# Side-chain swaps in a minibinder against a Slackia protein

Target, a cyanophycin synthase-like N-terminal domain-containing protein from Slackia: MNSAVSRPPVSVDRISIGNDRIVATLSVAHARFGLTSPRVMARVLERHPNLLRHTCINDEGDTFGAVADHTSIPHLIEHLAIDFQVNNGLHERRESPATFVGSSRWGGVNPDGSRNAQVEISFSDDRIAIRALNEAVALVNGILAKDSAS

Starting minibinder, 67 residues: LSSRRRKWKAVVRPSPLYPGAINVDLKDLETGIGLSKLALTKEEAEKQLEKYKEFAEKRNIDLEVEQ

Structure prediction before any mutation:
Amino acid sequence: MNSAVSRPPVSVDRISIGNDRIVATLSVAHARFGLTSPRVMARVLERHPNLLRHTCINDEGDTFGAVADHTSIPHLIEHLAIDFQVNNGLHERRESPATFVGSSRWGGVNPDGSRNAQVEISFSDDRIAIRALNEAVALVNGILAKDSAS
Amino acid sequence: LSSRRRKWKAVVRPSPLYPGAINVDLKDLETGIGLSKLALTKEEAEKQLEKYKEFAEKRNIDLEVEQ
């Protein structure tokens, strides 16, 4: 007898760390978890209101806010991880504020219907970057689990 | 009214994680936040850099390029 295994909407499958870059390989469990929405973003912005002002070149403009309600969940995770690192730097009162860049991309669709994605971010402290990725995924999972249950 | 322009910087350099790949970064020098694109070939990297140049020109953004 096979019980259903409860999967979070987003899983972190692998983290690779380089000189000043970290890549998280993610699995998005189902297509319904693939995109943001106004409802999802309303919850995200309660915790991360500055996301909308992040620089992000897209077909609609040069801010994350231009696409935030209709972009990929991996793209949201990228910007959340960046925002976590920005906020951490402010609390540490460093003389030279670090700059952060990132990217995200979809990968292949797996036989079980899940889809791979990669999120790459730069970092100044790899321990903070790992925490930032994990916190971003945890926040998104909490929001997506509640949104799908309602 | 001012001729003051926003300032961005593009940086093209090898990926530290993917041998043979190229990071094409774009940084907003006012916010310190930007984006990175992974290019698998020099042609892809140059095409991405041209996209940054075109976007900056349309928006009157001052773009510095470092390769």

The site centred on the target strand at Phe100 to Gly102, which paired with the binder's third strand through backbone hydrogen bonds. On one side, the target presented the charged Asp20, Arg21 and Glu120 beside a largely nonpolar patch formed by Ile17, Gly18, Ile22 and Val23. On the other lay a target loop carrying Thr55, Ile57 and Asp62, and the helical residues His54, Ile82 and Val86.

All structures and outcomes were computed, and none was measured experimentally. Each design was made from the working design, the best at that point, and compared with it.

## 1. R13L + L38F

Binder Arg13, on the first strand, formed a salt bridge with target Asp20 and lay near the like charge of Arg21. Binder Leu38, on the third strand, had no consistent target contact. The swaps were predicted to weaken binding. The complex could not be modelled reliably, so neither the cause nor the responsible swap was identified.

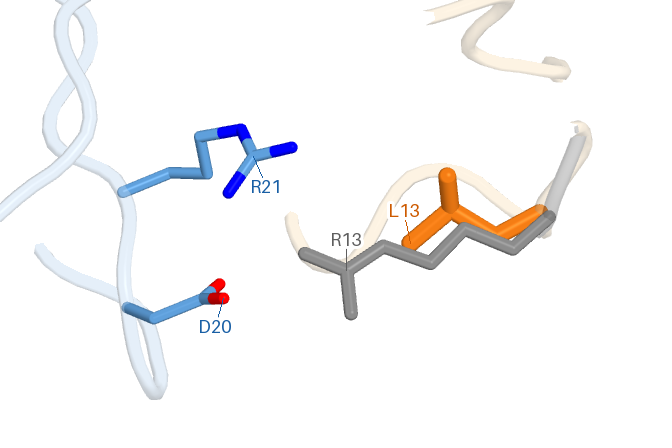
R13L near target Asp20 and Arg21, with the old side chain in gray, the new one in orange and target residues in blue. The close-ups each come from a single predicted structure, whose polar contacts are dashed; only those that persist from model to model count as bonds in the text.

## 2. N23Q

On the binder's second strand, Asn23 hydrogen-bonded to target Arg21 and Glu120. Predicted binding was reduced with glutamine. No dependable binding arrangement emerged, but the extra methylene may have carried the amide beyond the position that suited these partners.

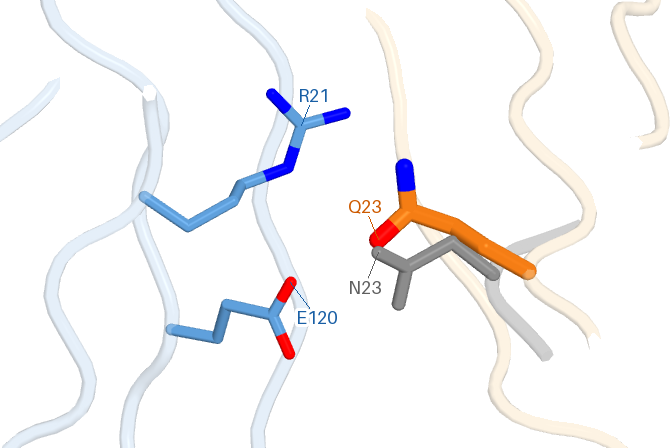
N23Q beside target Arg21 and Glu120.

## 3. S36F

Binder Ser36, on the third strand, hydrogen-bonded to target Arg21, touched Val101 and bonded through its backbone to Gly102 and Ser103. The phenylalanine design was a poorer predicted binder. Its placement on the target was uncertain; a ring probably needed too much room beside the paired strands, and could not replace the hydroxyl's hydrogen bond.

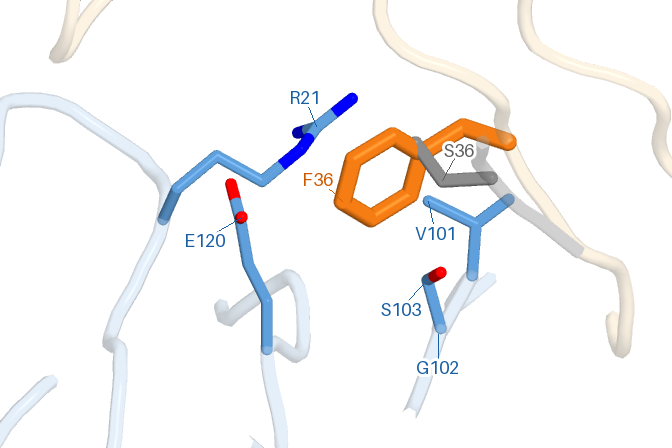
S36F with target Arg21, Val101, Gly102 and Ser103.

## 4. K27N + F55V

Binder Lys27, on the second strand, rested against target Val101, while Phe55 in the binder's helix met target Ile57, Gly61 and Asp62. Predicted binding was essentially unchanged, and the starting sequence remained the working design. Asn27 only grazed target Thr99 and Val101, and Val55 retained contact with Ile57. Neither original side chain appeared essential, although opposing effects could have cancelled.

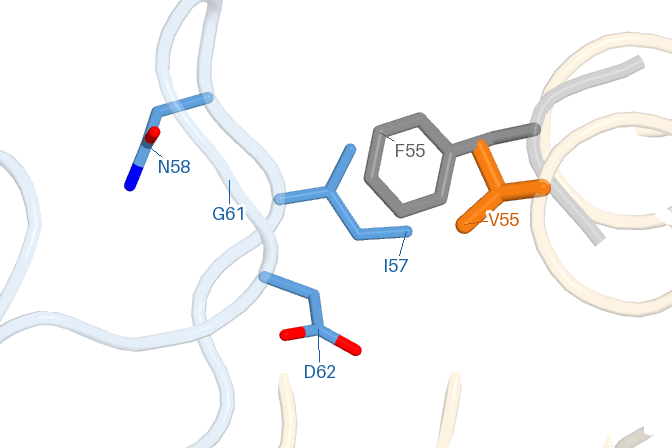
F55V near target Ile57, Gly61 and Asp62.

## 5. L17F

Leu17 projected from a binder loop onto target Ile17, Gly18, Arg21, Ile22 and Val23. The swap was predicted to strengthen binding greatly, and this became the working design. Phe17 kept those contacts and also reached target Ser16 and Glu120, suggesting that a broad, flat ring covered the patch more fully than a branched chain. The gain came despite loss of the salt bridge between binder Arg13 and target Asp20.

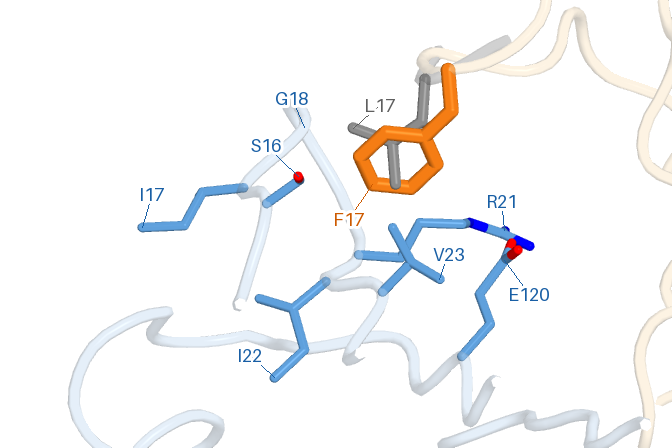
L17F among target Ser16 to Gly18, Arg21 to Val23 and Glu120.

## 6. S36T + F55L

Binder Ser36 bonded to target Arg21 and Gly102 and touched Val101, while binder Phe55 lay against target Ile57 and Asp62. This design was predicted to bind worse. Thr36 preserved the hydrogen bonds and added contact with target Gly102 and Glu120, but binder Phe17 lost Glu120 and binder Ile33 lost Val86. Leu55 touched only Ile57. Since design 4 tolerated a smaller residue at position 55, crowding by threonine's methyl group was a plausible cause, though it was not tested alone.

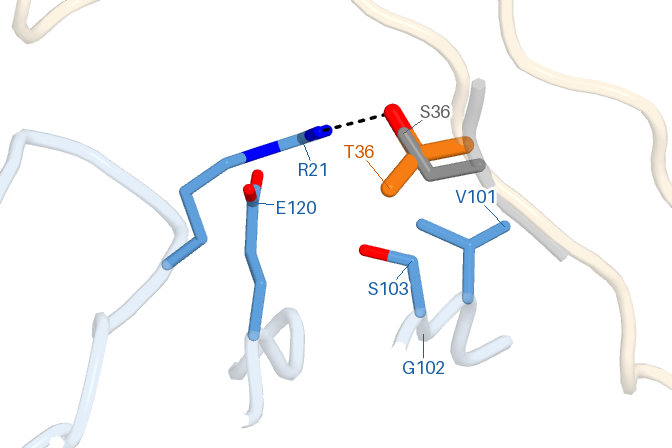
S36T with target Arg21, Val101, Gly102 and Glu120.

## 7. F17Y + F55Y

Each swap added a hydroxyl to a binder ring: Phe17 on the patch around target Ile22, and Phe55 beside target Ile57 and Asp62. Predicted binding was sharply reduced. Tyr17 hydrogen-bonded to the backbone of target Gly18 and Arg21 but lost Ile22 and Glu120, and neighbouring binder Pro16 also lost contacts. Tyr55 gained a hydrogen bond to target Asp62. The new bonds may not have repaid the cost of stripping water from the hydroxyls and disturbing the loop, but the two effects were not separated.

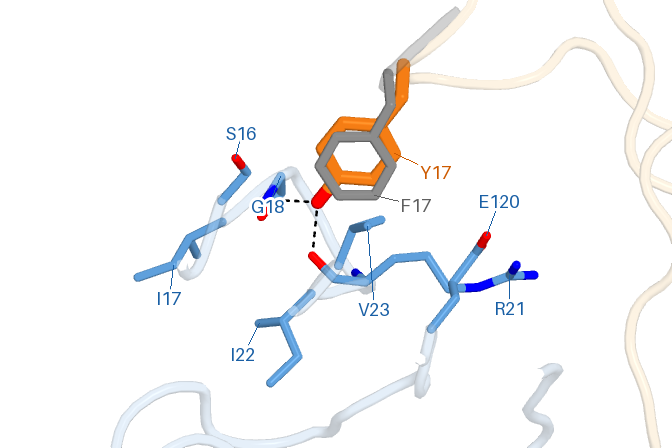
F17Y near target Gly18, Arg21, Ile22 and Glu120.

## 8. D25N

Asp25, on the binder's second strand, formed a salt bridge with target Arg21 and touched Val101. Its neutral counterpart gave a far poorer predicted binder. Asn25 still hydrogen-bonded to Arg21 and met Val101, while binder Phe17 lost target Glu120. Because the side chain hardly changed in size, the result pointed to a need for negative charge opposite Arg21.

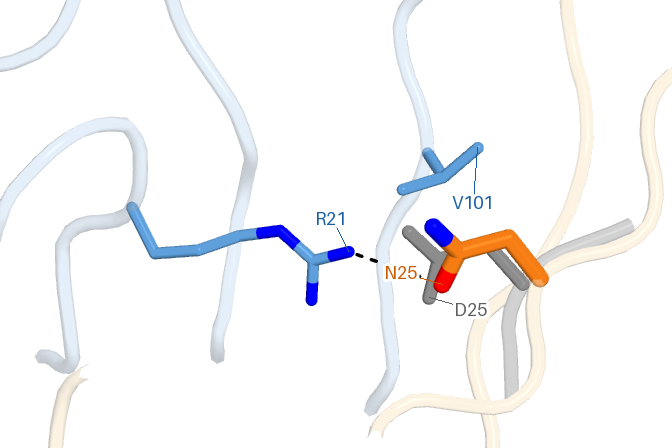
D25N beside target Arg21 and Val101.

## 9. K27W + I33V

Binder Lys27 lay across target Thr99 and Val101, and binder Ile33, on the third strand, sat among target His54, Ile82 and Val86. Together the swaps were predicted to weaken binding substantially. Trp27 touched only Thr99, and Val33 no longer reached Val86. Valine may have left a hydrophobic recess underfilled, although the bulky tryptophan could also have contributed.

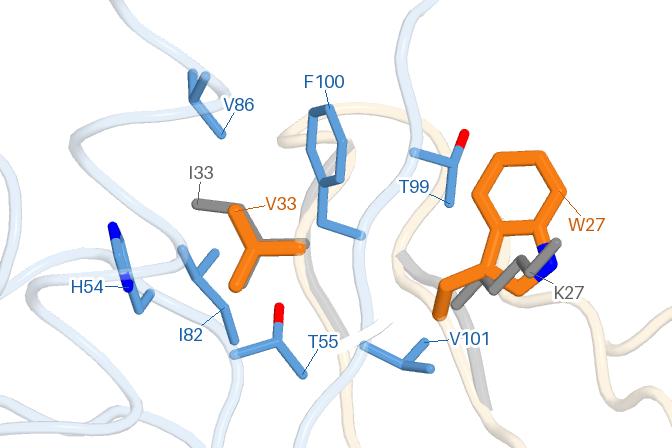
K27W + I33V with target His54, Ile82, Val86, Thr99 and Val101.

## 10. R13K

In the working design, binder Arg13 had no persistent partner on the target. Lysine left predicted binding about the same and was not retained. It formed a salt bridge with target Asp20 but also sat near Arg21, so attraction and repulsion may have offset each other.

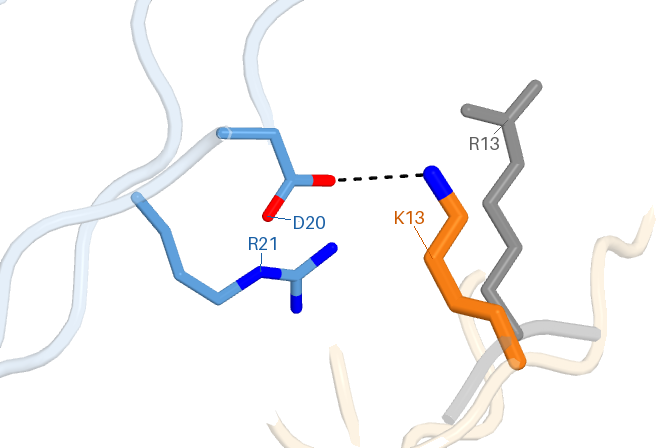
R13K beside target Asp20 and Arg21.

## 11. F17N + I33V

Binder Phe17 covered the patch around target Ile22, and binder Ile33 contacted target His54, Ile82 and Val86. The design was predicted to bind much worse. Asn17 made only glancing contacts, binder Pro16 lost target Gly18 and Arg21, and Val33 again fell short of Val86. Reduced nonpolar contact on both sides of the interface was the likely cause, with each swap's share unknown.

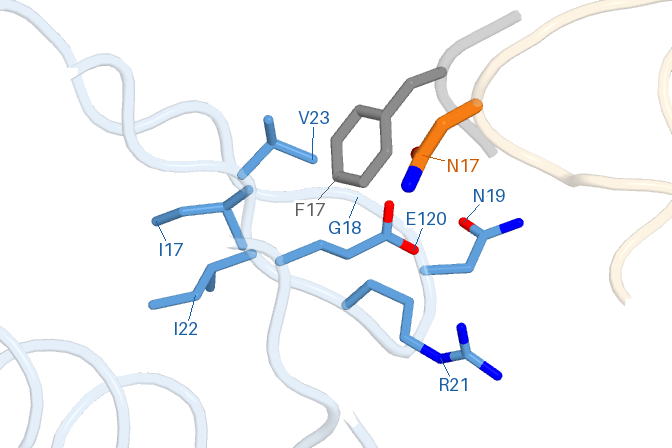
F17N near target Gly18, Asn19, Arg21, Ile22 and Val23.

## 12. L35K + S36W

On the binder's third strand, Leu35 touched target Ile57, and Ser36 bonded to target Arg21 and Gly102. Predicted binding was greatly reduced. No reliable model of the complex was obtained. Crowding by tryptophan would agree with design 3, but a penalty from the new lysine could not be excluded.

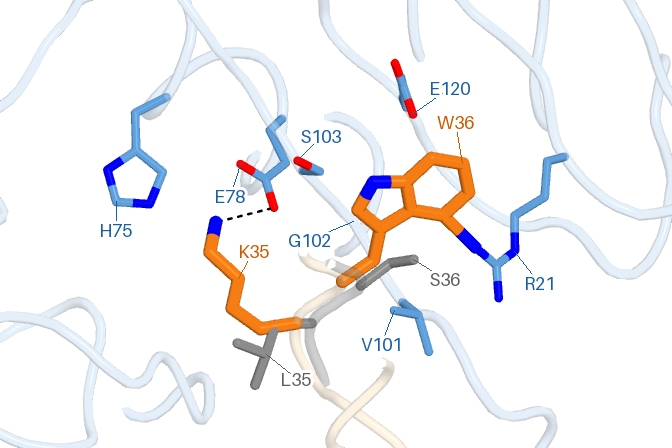
L35K + S36W with target Arg21, His75, Glu78 and Val101 to Ser103.

## 13. D28L + S36H

Asp28, on the binder's second strand, hydrogen-bonded to target Thr55, while binder Ser36 engaged target Arg21, Val101 and Gly102. The pair of swaps produced a much poorer predicted binder. Its contacts could not be assigned with confidence. Leucine's side chain cannot hydrogen-bond to Thr55, and histidine was probably too large for position 36; either could account for the loss.

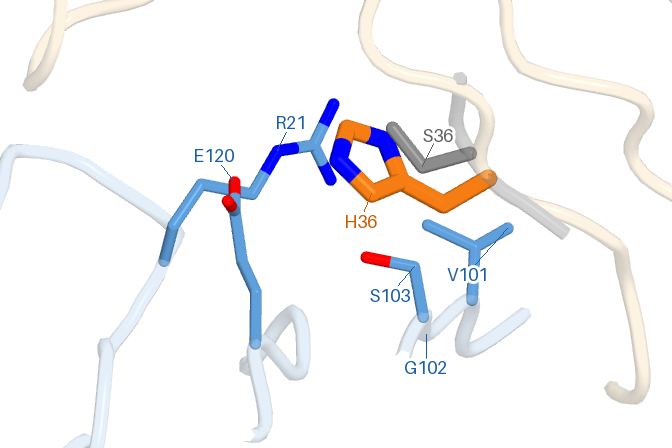
S36H near target Arg21, Val101, Gly102 and Glu120.

## 14. K27L + L35Q

Binder Lys27 contacted target Thr99 and Val101, and binder Leu35 contacted target Ile57. Predicted binding was improved, and both swaps entered the working design. Gln35 stayed against Ile57 and added a hydrogen bond to its backbone, while Leu27 touched only Thr99. The salt bridge from binder Arg13 to target Asp20 also returned. Glutamine's ability to pack through its stem and bond through its tip offered a plausible explanation, although neither swap was tested alone.

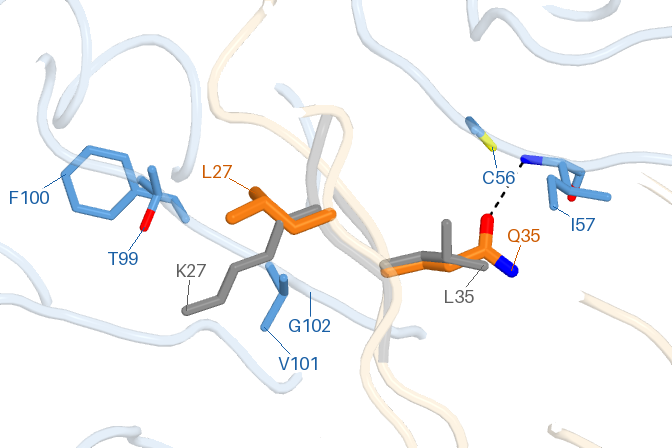
K27L + L35Q with target Cys56, Ile57, Thr99 and Val101.

## 15. N23Q

Binder Asn23 now made only light contact with target Arg21 and Glu120. In this background, glutamine was predicted to weaken binding severely. Gln23 hydrogen-bonded to Arg21, but binder Pro16 lost contact with that arginine and binder Asp25 lost target Val101. Together with design 2, this suggested that the longer side chain disturbed the closely fitted residues around Arg21.

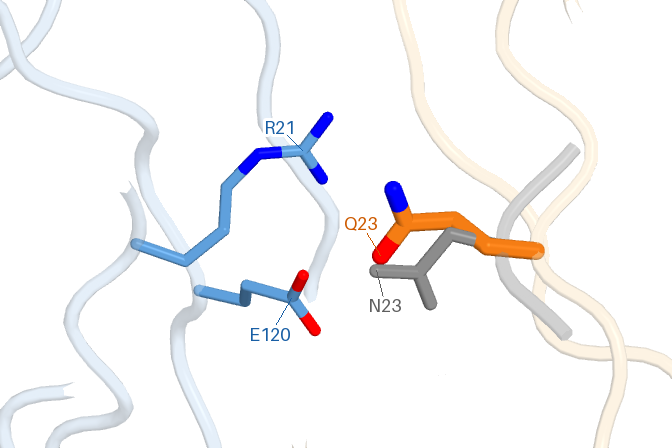
N23Q with target Arg21 and Glu120.

## 16. W8F

Trp8, on the binder's first strand, lay against target Thr55, Ile57 and Asp62. The phenylalanine design was predicted to bind about equally well, and tryptophan was kept. Phe8 touched only Thr55, implying that the larger ring's additional contacts contributed little.

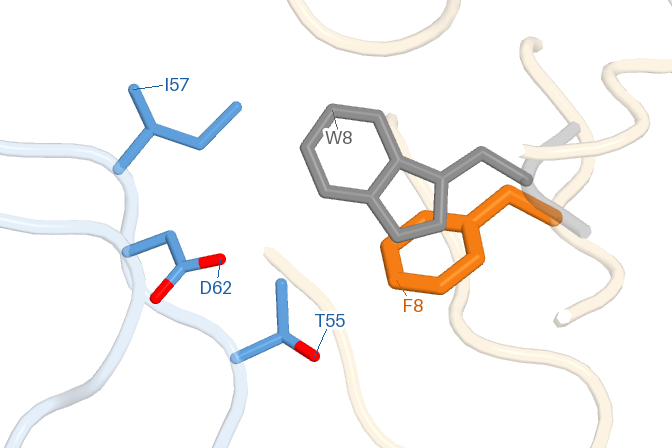
W8F near target Thr55, Ile57 and Asp62.

## 17. F17L + F55P

Binder Phe17 spanned target Ser16 to Gly18 and Arg21 to Val23, and binder Phe55 met target Ile57 and Asp62. This design was a poorer predicted binder. Leu17 retained only Val23, Pro55 scarcely reached its former partners, and binder Arg6 lost its salt bridge to target Asp62. Reversing the swap from design 5 probably contributed, and proline may also have distorted the binder's helix.

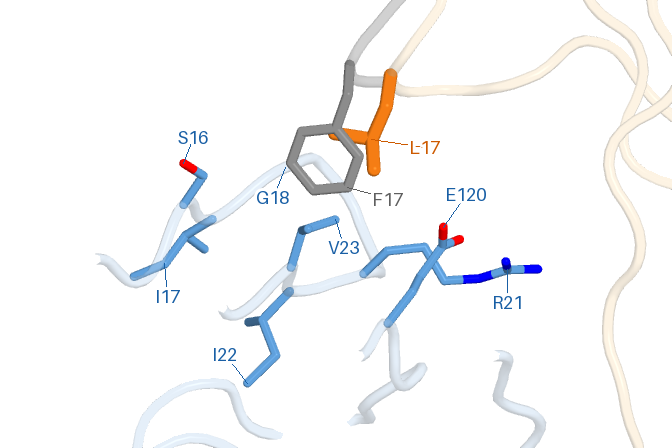
F17L among target Ser16 to Gly18 and Arg21 to Val23.

## 18. R13H + L27V

Binder Arg13 paired with target Asp20 while lying near the positive Arg21, and binder Leu27 touched target Thr99. The design was predicted to bind better, and both swaps were carried forward. His13 gave up the salt bridge and hydrogen-bonded to Arg21, Val27 kept Thr99, and binder Asn23 regained its hydrogen bond to target Glu120. A mostly neutral histidine may have replaced repulsion with a favorable bond, but valine's contribution was not isolated.

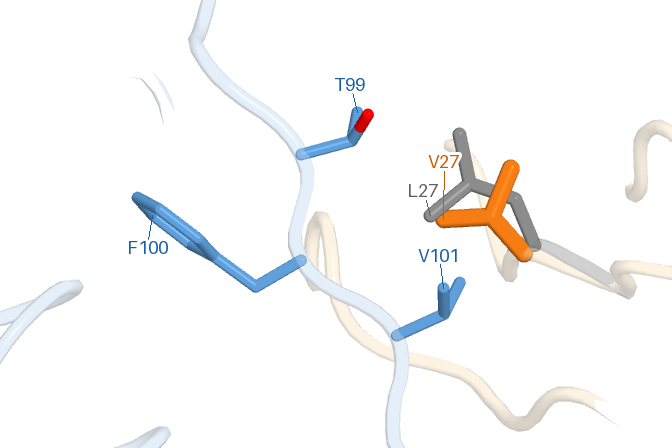
L27V beside target Thr99, Phe100 and Val101.

## The final design and the target's preferences

Design 18 was the best overall. It differed from the start by R13H + L17F + K27V + L35Q and was predicted to bind far better, with a confidently modelled interface.

Final sequence: LSSRRRKWKAVVHPSPFYPGAINVDLVDLETGIGQSKLALTKEEAEKQLEKYKEFAEKRNIDLEVEQ

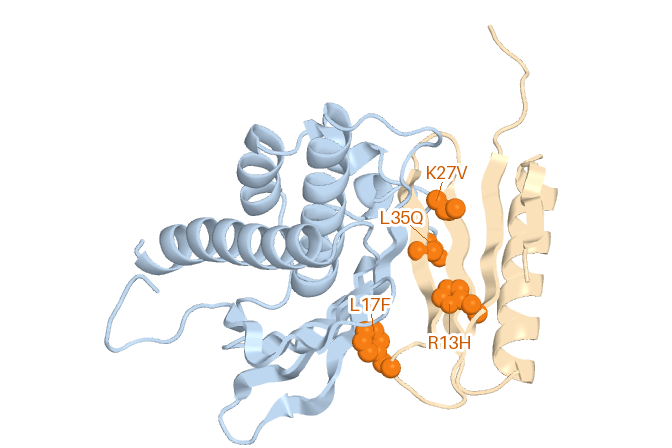
The final complex, with the target in pale blue, the binder in pale orange and side chains that differ from the start as orange spheres.

The predictions favored a binder whose Gly32, Gly34 and Ser36 paired with the target backbone at Phe100 and Gly102, with close packing on both sides. The clearest gain came from phenylalanine at binder position 17, over the patch around target Ile22; designs with leucine, tyrosine or asparagine there fared worse. Around target Arg21, the predictions favored a negative charge at binder position 25, a short amide at 23 and a small serine at 36. Histidine at 13 was favored together with valine at 27.

On the other side, the best predicted binder kept Ile33 against target His54, Ile82 and Val86, kept Asp28 bonded to target Thr55, and used Gln35 to reach the backbone of target Ile57. These preferences, like that for a modest aliphatic residue at binder position 27, rested on paired swaps. Binder positions 8 and 55 appeared more tolerant, each accepting a smaller hydrophobic residue in one design.

The predictions argued against enlarging binder residues 23 or 36, neutralizing Asp25 and, less certainly, shortening Ile33. Added hydrogen bonds did not by themselves improve predicted binding, particularly when neighbouring packing was lost.